# Side-chain substitutions in a nanobody designed against a Pediococcus DUF2969 family protein

The target, a DUF2969 family protein from Pediococcus: MSRKQKSIQIEIEENKLGERTINQVLINQRIVGTVEQADKKTFVAVVNKNEMREKSFDEAVEWIISEYNLHQK

The starting nanobody, numbered sequentially along its chain: EVQLVESGGGLVQAGGSLRLSCAASGFTNSRRINYWYRQAPGKEREWVAAIFNPDFTRYADSVKGRFTISRDNSKNTVYLQMNSLKPEDTAVYYCNVLDFLLRGEIESYWGQGTQVTVSS

Computed backbone of the complex, before any changes:
Amino acid sequence: MSRKQKSIQIEIEENKLGERTINQVLINQRIVGTVEQADKKTFVAVVNKNEMREKSFDEAVEWIISEYNLHQK
Amino acid sequence: EVQLVESGGGLVQAGGSLRLSCAASGFTNSRRINYWYRQAPGKEREWVAAIFNPDFTRYADSVKGRFTISRDNSKNTVYLQMNSLKPEDTAVYYCNVLDFLLRGEIESYWGQGTQVTVSS
Repeated sequence: MSRKQKSIQIEIEENKLGERTINQVLINQRIVGTVEQADKKTFVAVVNKNEMREKSFDEAVEWIISEYNLHQK
Repeated sequence: EVQLVESGGGLVQAGGSLRLSCAASGFTNSRRINYWYRQAPGKEREWVAAIFNPDFTRYADSVKGRFTISRDNSKNTVYLQMNSLKPEDTAVYYCNVLDFLLRGEIESYWGQGTQVTVSS
């Protein structure tokens, strides 16, 4: 028998800073990480001081969600 | 209804091995992150391992090199192979799954736990 915990809401907001496009990942209306495309097949995800390179945007966001979940107090 | 069922726990001598399984069903979203946590008597629950797409894995420092998380998507089952077990690995081990959409709700599910006891 599995137990469900409270729901958390994910939003993604694109911001353009000059030539750069930075996607902000929000959980419950707070920015928790960012994703920027470094090249055609590389997405850089950042949570606090931690960085992860992923092959797709979706996987980069997924890593951010995992990092947020693991460091939640 | 989402169901998570852990199995594979037991009593083992130090230096031994166990493989835990977490069989899962009933998810409604397309993305999942799978975790193992453990809780020893009198201690807070602690994270042990994670597996996420495309098959990246992460481990707590205390288990690196000894434990391996894996999954078989055809069976909707996540495993924790535990090698070189130590008495300090004694705990109830819990399967945890985040089930979500990238622009939507994250739902977190926990299994009932399986006991691992490592004797010296």

All structures and effects on binding described here were computed, and none was measured.

1. The first mutant combined S108E and Y109I in CDR3 of the starting design, which served as the current lead. The backbone of S108 had hydrogen-bonded to that of target Q5, and Y109 had rested against target K4. Predicted affinity decreased. The model could not place the mutant reliably, leaving the responsible substitution unidentified.

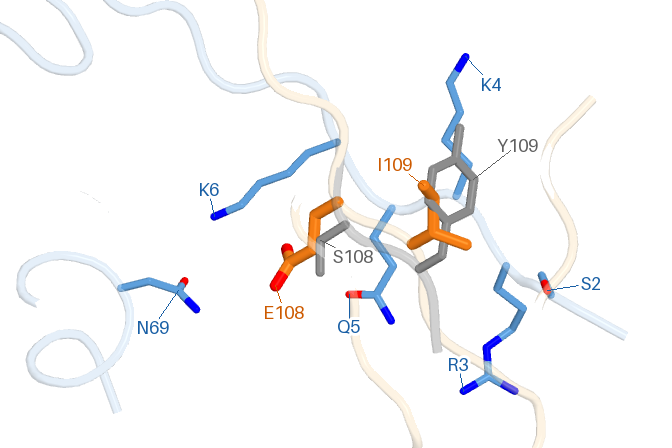
S108E and Y109I near target K4 and Q5, with old side chains in gray, new ones in orange and target residues in blue. Dashes in these pictures mark polar contacts in a single prediction; the text goes by what most predictions agree on, which may be fewer bonds.

2. Y35F in CDR1 was paired with R103F in CDR3. Y35 had hydrogen-bonded to target S66 and N69 and touched L70, while R103 lay against target I12. This mutant scored below the current lead, and its binding geometry was uncertain. Phenylalanine lacks tyrosine's hydroxyl, so lost hydrogen bonds were a plausible cause, although R103F may have contributed.

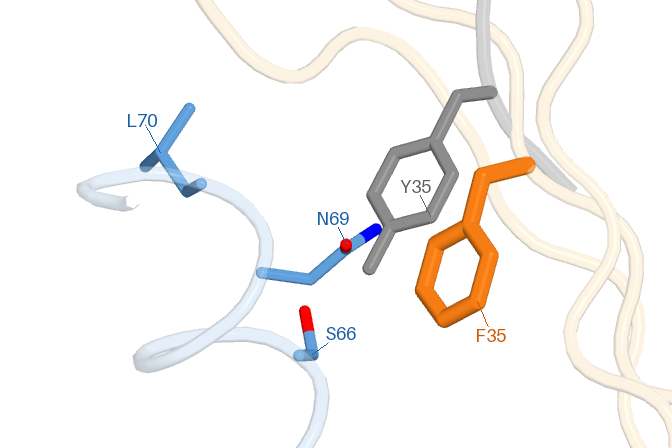
Y35F with target S66, N69 and L70.

3. P54R replaced a CDR2 proline that contacted target E59, and R103L replaced the arginine beside target I12. Predicted binding was essentially unchanged, and neither was kept. R54 formed a salt bridge with E59, but L103 found no lasting partner. The nanobody also lost hydrogen bonds from N53 to target E62 and from Y35 to target N69, so gains and losses may have cancelled.

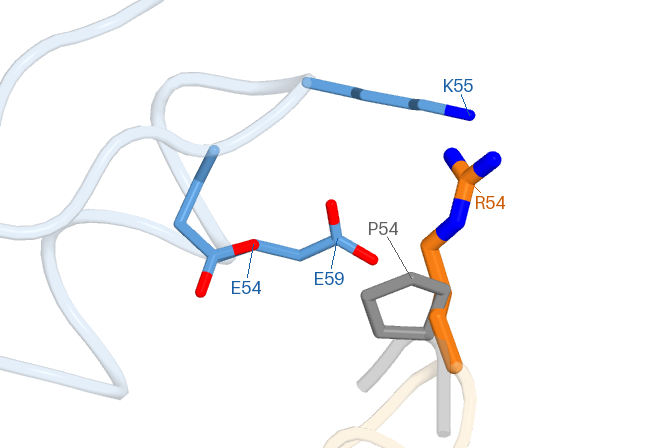
P54R with target E54, K55 and E59.

4. G104S and S108D altered two CDR3 residues whose backbones bonded to those of target I10 and Q5, respectively. Together they were expected to hurt binding. No dependable structure emerged. Glycine adopts conformations that other residues find costly, which might have mattered at position 104, but the two effects could not be separated.

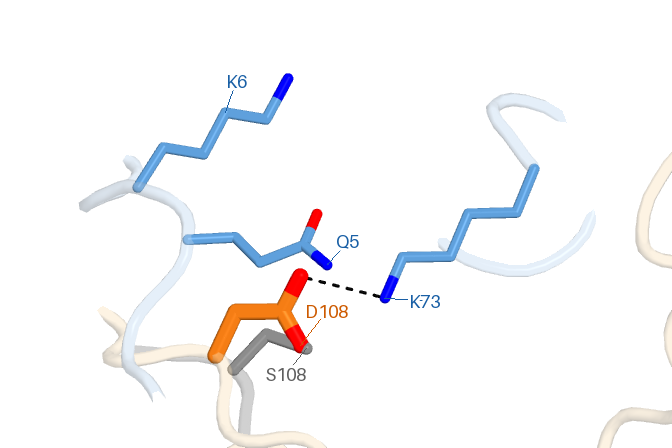
S108D with target Q5, K6 and K73.

5. The next mutant carried F52V in CDR2 with L98Y and S108E in CDR3. F52 had packed against target E62 and W63, L98 against target N69, and S108 had bonded to the backbone of target Q5. By the model, it was less likely to bind. Its position on the target was unresolved, so no contacts were available to explain the decline.

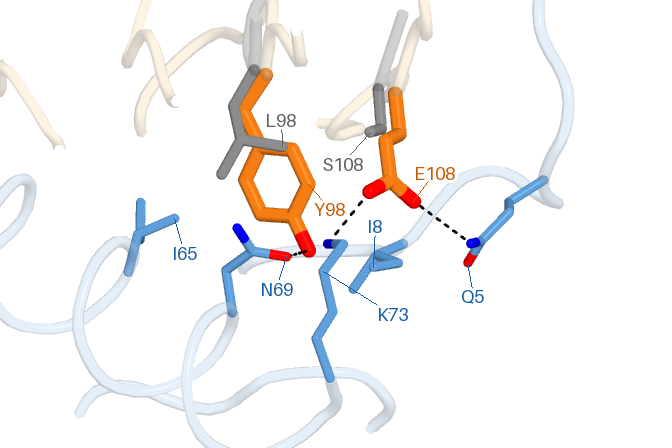
S108E and L98Y with target Q5, I8, I65, N69 and K73.

6. F56G removed a CDR2 ring that lay against target M52 and E54. The mutant scored about level with the current lead and was not adopted. Glycine made no persistent contact, while nanobody E105 gained one with target Q9. The ring apparently contributed little.

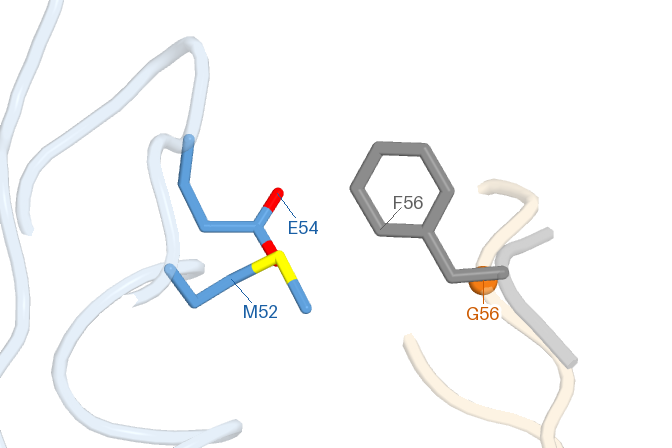
F56G with target M52 and E54.

7. F52L exchanged the aromatic ring beside target E62 and W63 for a branched aliphatic side chain. It was predicted to strengthen binding, and the mutant became the current lead. L52 packed against target W63 and S66, while nanobody F56 lost touch with target E54. Leucine probably fitted this face of the helix better while keeping a hydrophobic surface against the tryptophan.

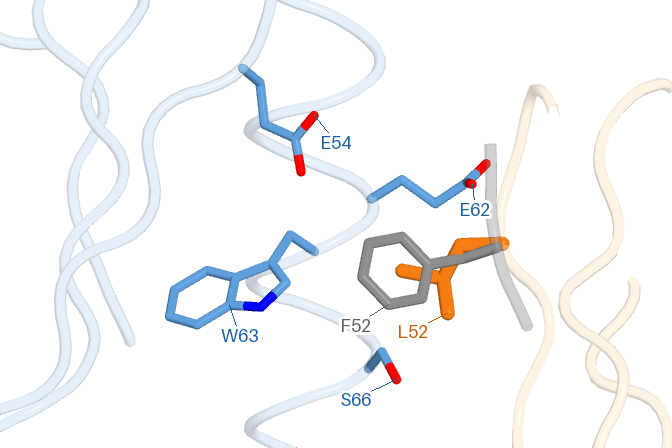
F52L with target E54, E62, W63 and S66.

8. R31Y in CDR1 was combined with L98I and L101Q in CDR3. R31 had formed salt bridges with target D58 and E62, L98 had contacted target N69, and L101 had only grazed target I10. Predicted affinity decreased. I98 and Q101 kept much the same contacts, whereas Y31 offered a hydrogen bond to D58 in place of both salt bridges. Nanobody N53 also disengaged from E62. Poorer pairing with this acidic patch was the likeliest explanation.

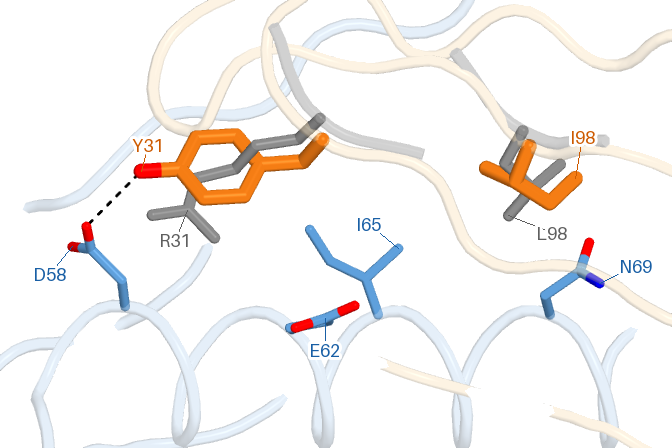
R31Y and L98I with target D58, E62, I65 and N69.

9. Y35W and G104I enlarged two interface residues. Y35 had hydrogen-bonded to target S66 and N69 and packed against N69 and L70, and G104 had paired with the backbone of target I10. The mutant scored far below the current lead and could not be positioned with confidence. Either bulky replacement might have disturbed a close fit, and tryptophan also lacked the tyrosine hydroxyl.

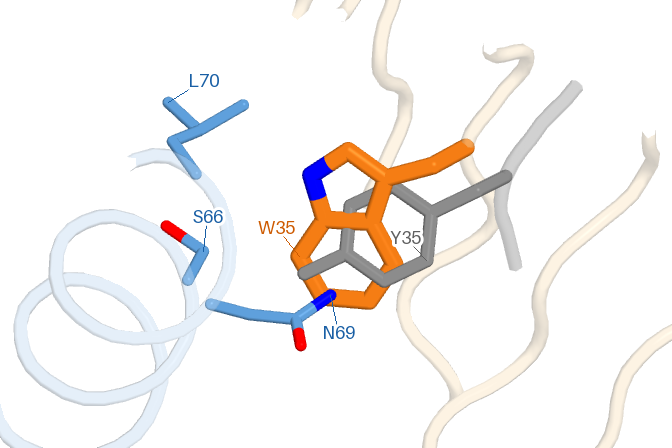
Y35W with target S66, N69 and L70.

10. R31T alone replaced the arginine that bridged target D58 and E62. It was predicted to weaken binding sharply, and no reliable complex was obtained. Threonine is short and uncharged, so the result suggested that this acidic patch needed a long, positively charged partner.

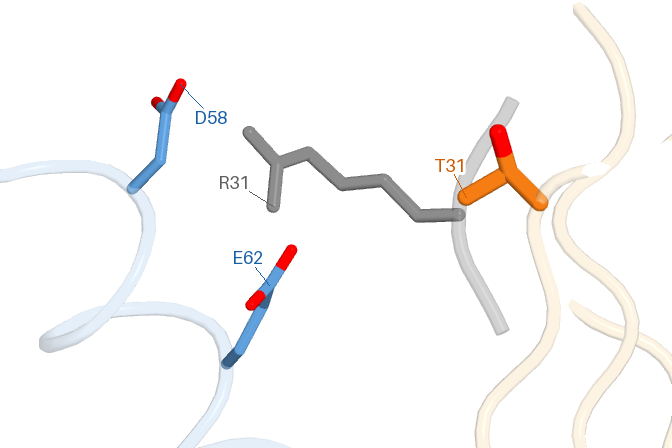
R31T with target D58 and E62.

11. F56R and S108D were introduced together. In the current lead, F56 contacted target M52, and S108 only brushed target K4 and Q5. Predicted affinity hardly moved, and the mutant was set aside. R56 formed salt bridges with target E54 and E59. D108 bonded to the backbone of Q5 and formed a salt bridge with target K73, which also met nanobody Y37, N96 and W110. The contacts did not explain the lack of benefit, although one substitution may have offset the other.

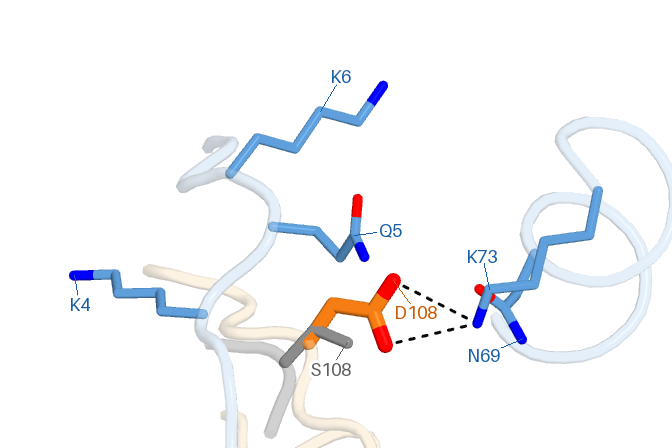
S108D with target K4, Q5, K6, N69 and K73.

12. L101D, L102I and E105T all fell in CDR3. L102 had packed against target D58 and V61, whereas L101 had only fleeting contact with target I10, as had E105 with target S7, I8 and Q9. The combination was expected to help, and all three were carried forward. I102 kept the same partners, and D101 and T105 remained peripheral. The contacts did not account for the gain or single out a substitution.

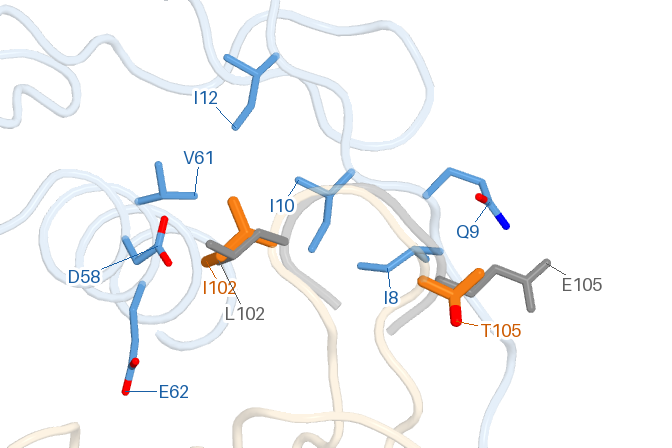
L102I and E105T with target I8, Q9, I10, I12, D58, V61 and E62.

13. I102A shortened the side chain resting on target D58 and V61. The mutant was less likely to bind, by the model. Alanine only skimmed those residues and target I10 and I12, suggesting that a larger hydrophobic group was needed to fill the space between the target's strand and helix.

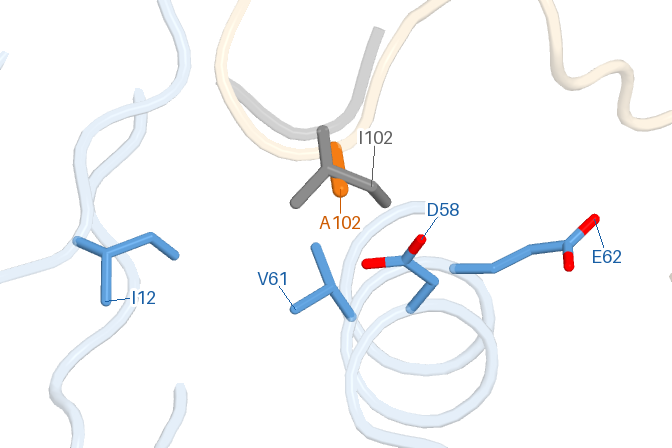
I102A with target I12, D58, V61 and E62.

14. R31S, D101S and G104T were made together. R31 had paired with target D58 and E62, D101 had lightly touched target I10, and G104 had bonded to the I10 backbone. Predicted affinity decreased steeply. T104 retained the backbone bond and S101 stayed marginal, but S31 lost both salt bridges and scarcely reached E62. Given the R31T result, losing the arginine was probably the main cause.

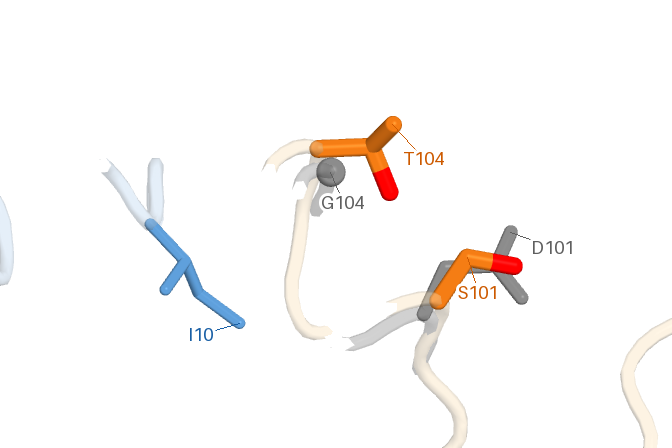
G104T and D101S with target I10.

15. F100Y was paired with S108D in CDR3. F100 had packed against target I10, E62 and I65, and S108 had bonded to the backbone of target Q5. This mutant scored above the current lead and replaced it. Y100 still packed against E62 and I65 and added a hydrogen bond to E62. D108 kept the backbone bond and formed a salt bridge with target K73, which also engaged nanobody Y37 and N96. Either new polar interaction could have helped, but neither substitution was tested alone.

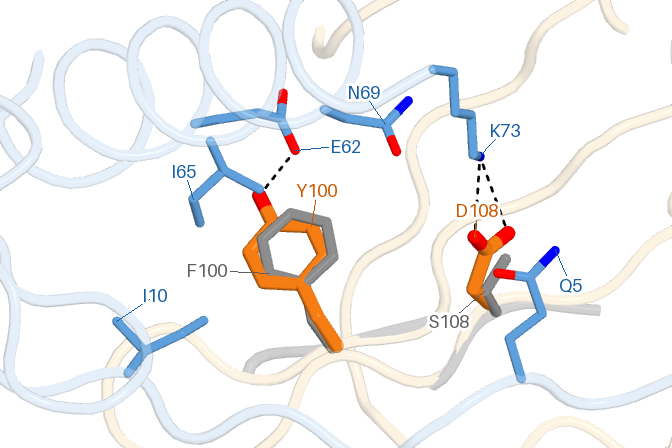
F100Y and S108D with target Q5, I10, E62, I65, N69 and K73.

16. N29F changed a CDR1 residue with no stable target contact, and F56R replaced the ring beside target M52. The pair was predicted to weaken binding. F29 remained unengaged. R56 formed salt bridges with target E54 and E62 and touched E59, but nanobody L52 lost its packing against target W63. That loss may have outweighed the new charge pairs, though an indirect effect of N29F remained possible.

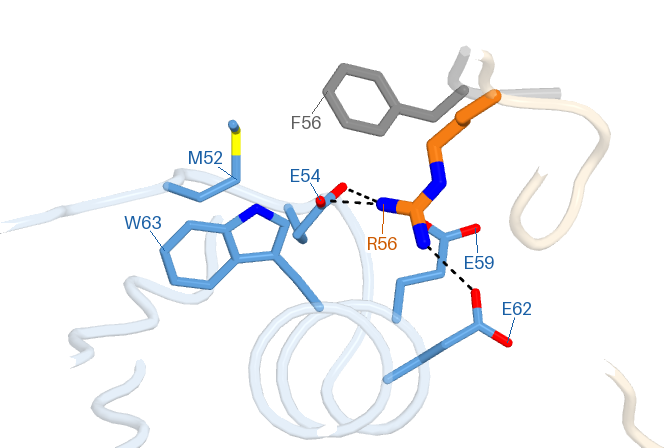
F56R with target M52, E54, E59, E62 and W63.

17. P54S replaced the CDR2 proline lying against target E59. It was expected to hurt binding. S54 kept that contact and hydrogen-bonded to target E62, but nanobody R31 lost its salt bridge to E62, and N53 lost a hydrogen bond and packing there. Serine may have rearranged the partners of this glutamate at a net cost.

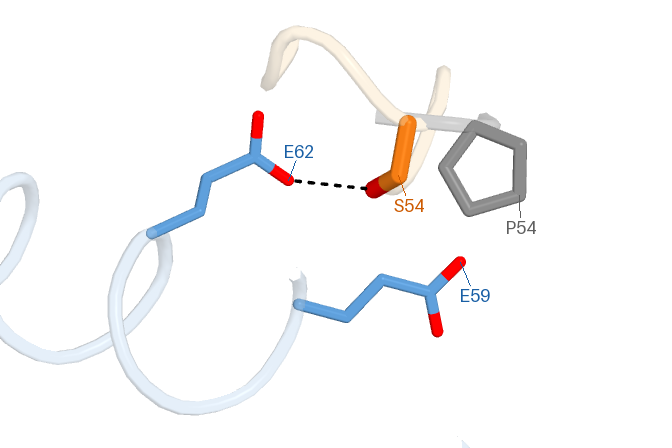
P54S with target E59 and E62.

The best design overall was mutant 15, carrying F52L, F100Y, L101D, L102I, E105T and S108D. It scored far above the starting nanobody, and its interface was modelled with confidence.

Its sequence: EVQLVESGGGLVQAGGSLRLSCAASGFTNSRRINYWYRQAPGKEREWVAAILNPDFTRYADSVKGRFTISRDNSKNTVYLQMNSLKPEDTAVYYCNVLDYDIRGTIEDYWGQGTQVTVSS

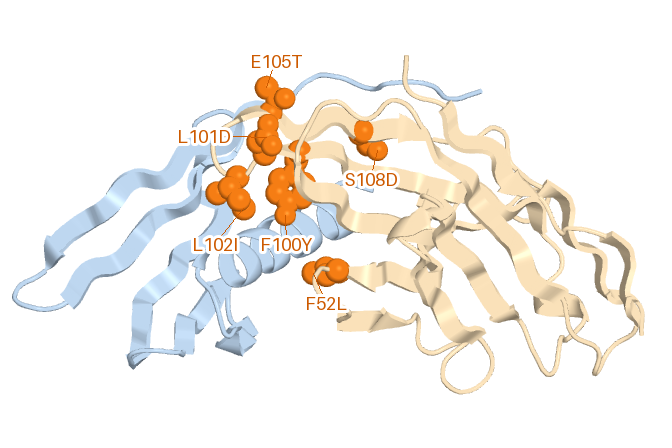
The final complex, with the target in pale blue, the nanobody in pale orange and the side chains that differ from the start as orange spheres.

The predictions favored a binder that engaged both the target helix from D58 to L70 and the N-terminal segment. At the helix's acidic end, they called for arginine at nanobody position 31, with N53 and Y100 also hydrogen-bonding to target E62. Hydrophobic fit mattered on either side: leucine at 52 outscored phenylalanine against target W63, and isoleucine at 102 outscored alanine against target V61. Y35 supplied hydrogen bonds to target S66 and N69. Along the N-terminal segment, nanobody G104, I106, D108 and W110 paired with the backbone of target I10, I8, Q5 and R3. Aspartate at 108 also complemented target K73, although its separate benefit was not established.

The predictions argued against replacing R31 with a neutral residue, trimming I102 to alanine or exchanging P54 for serine. Retaining Y35 and G104 also appeared prudent, though both were changed only in combinations. The ring at position 56 was dispensable, and mutants that added salt bridges through arginine at 54 or 56 brought no predicted gain.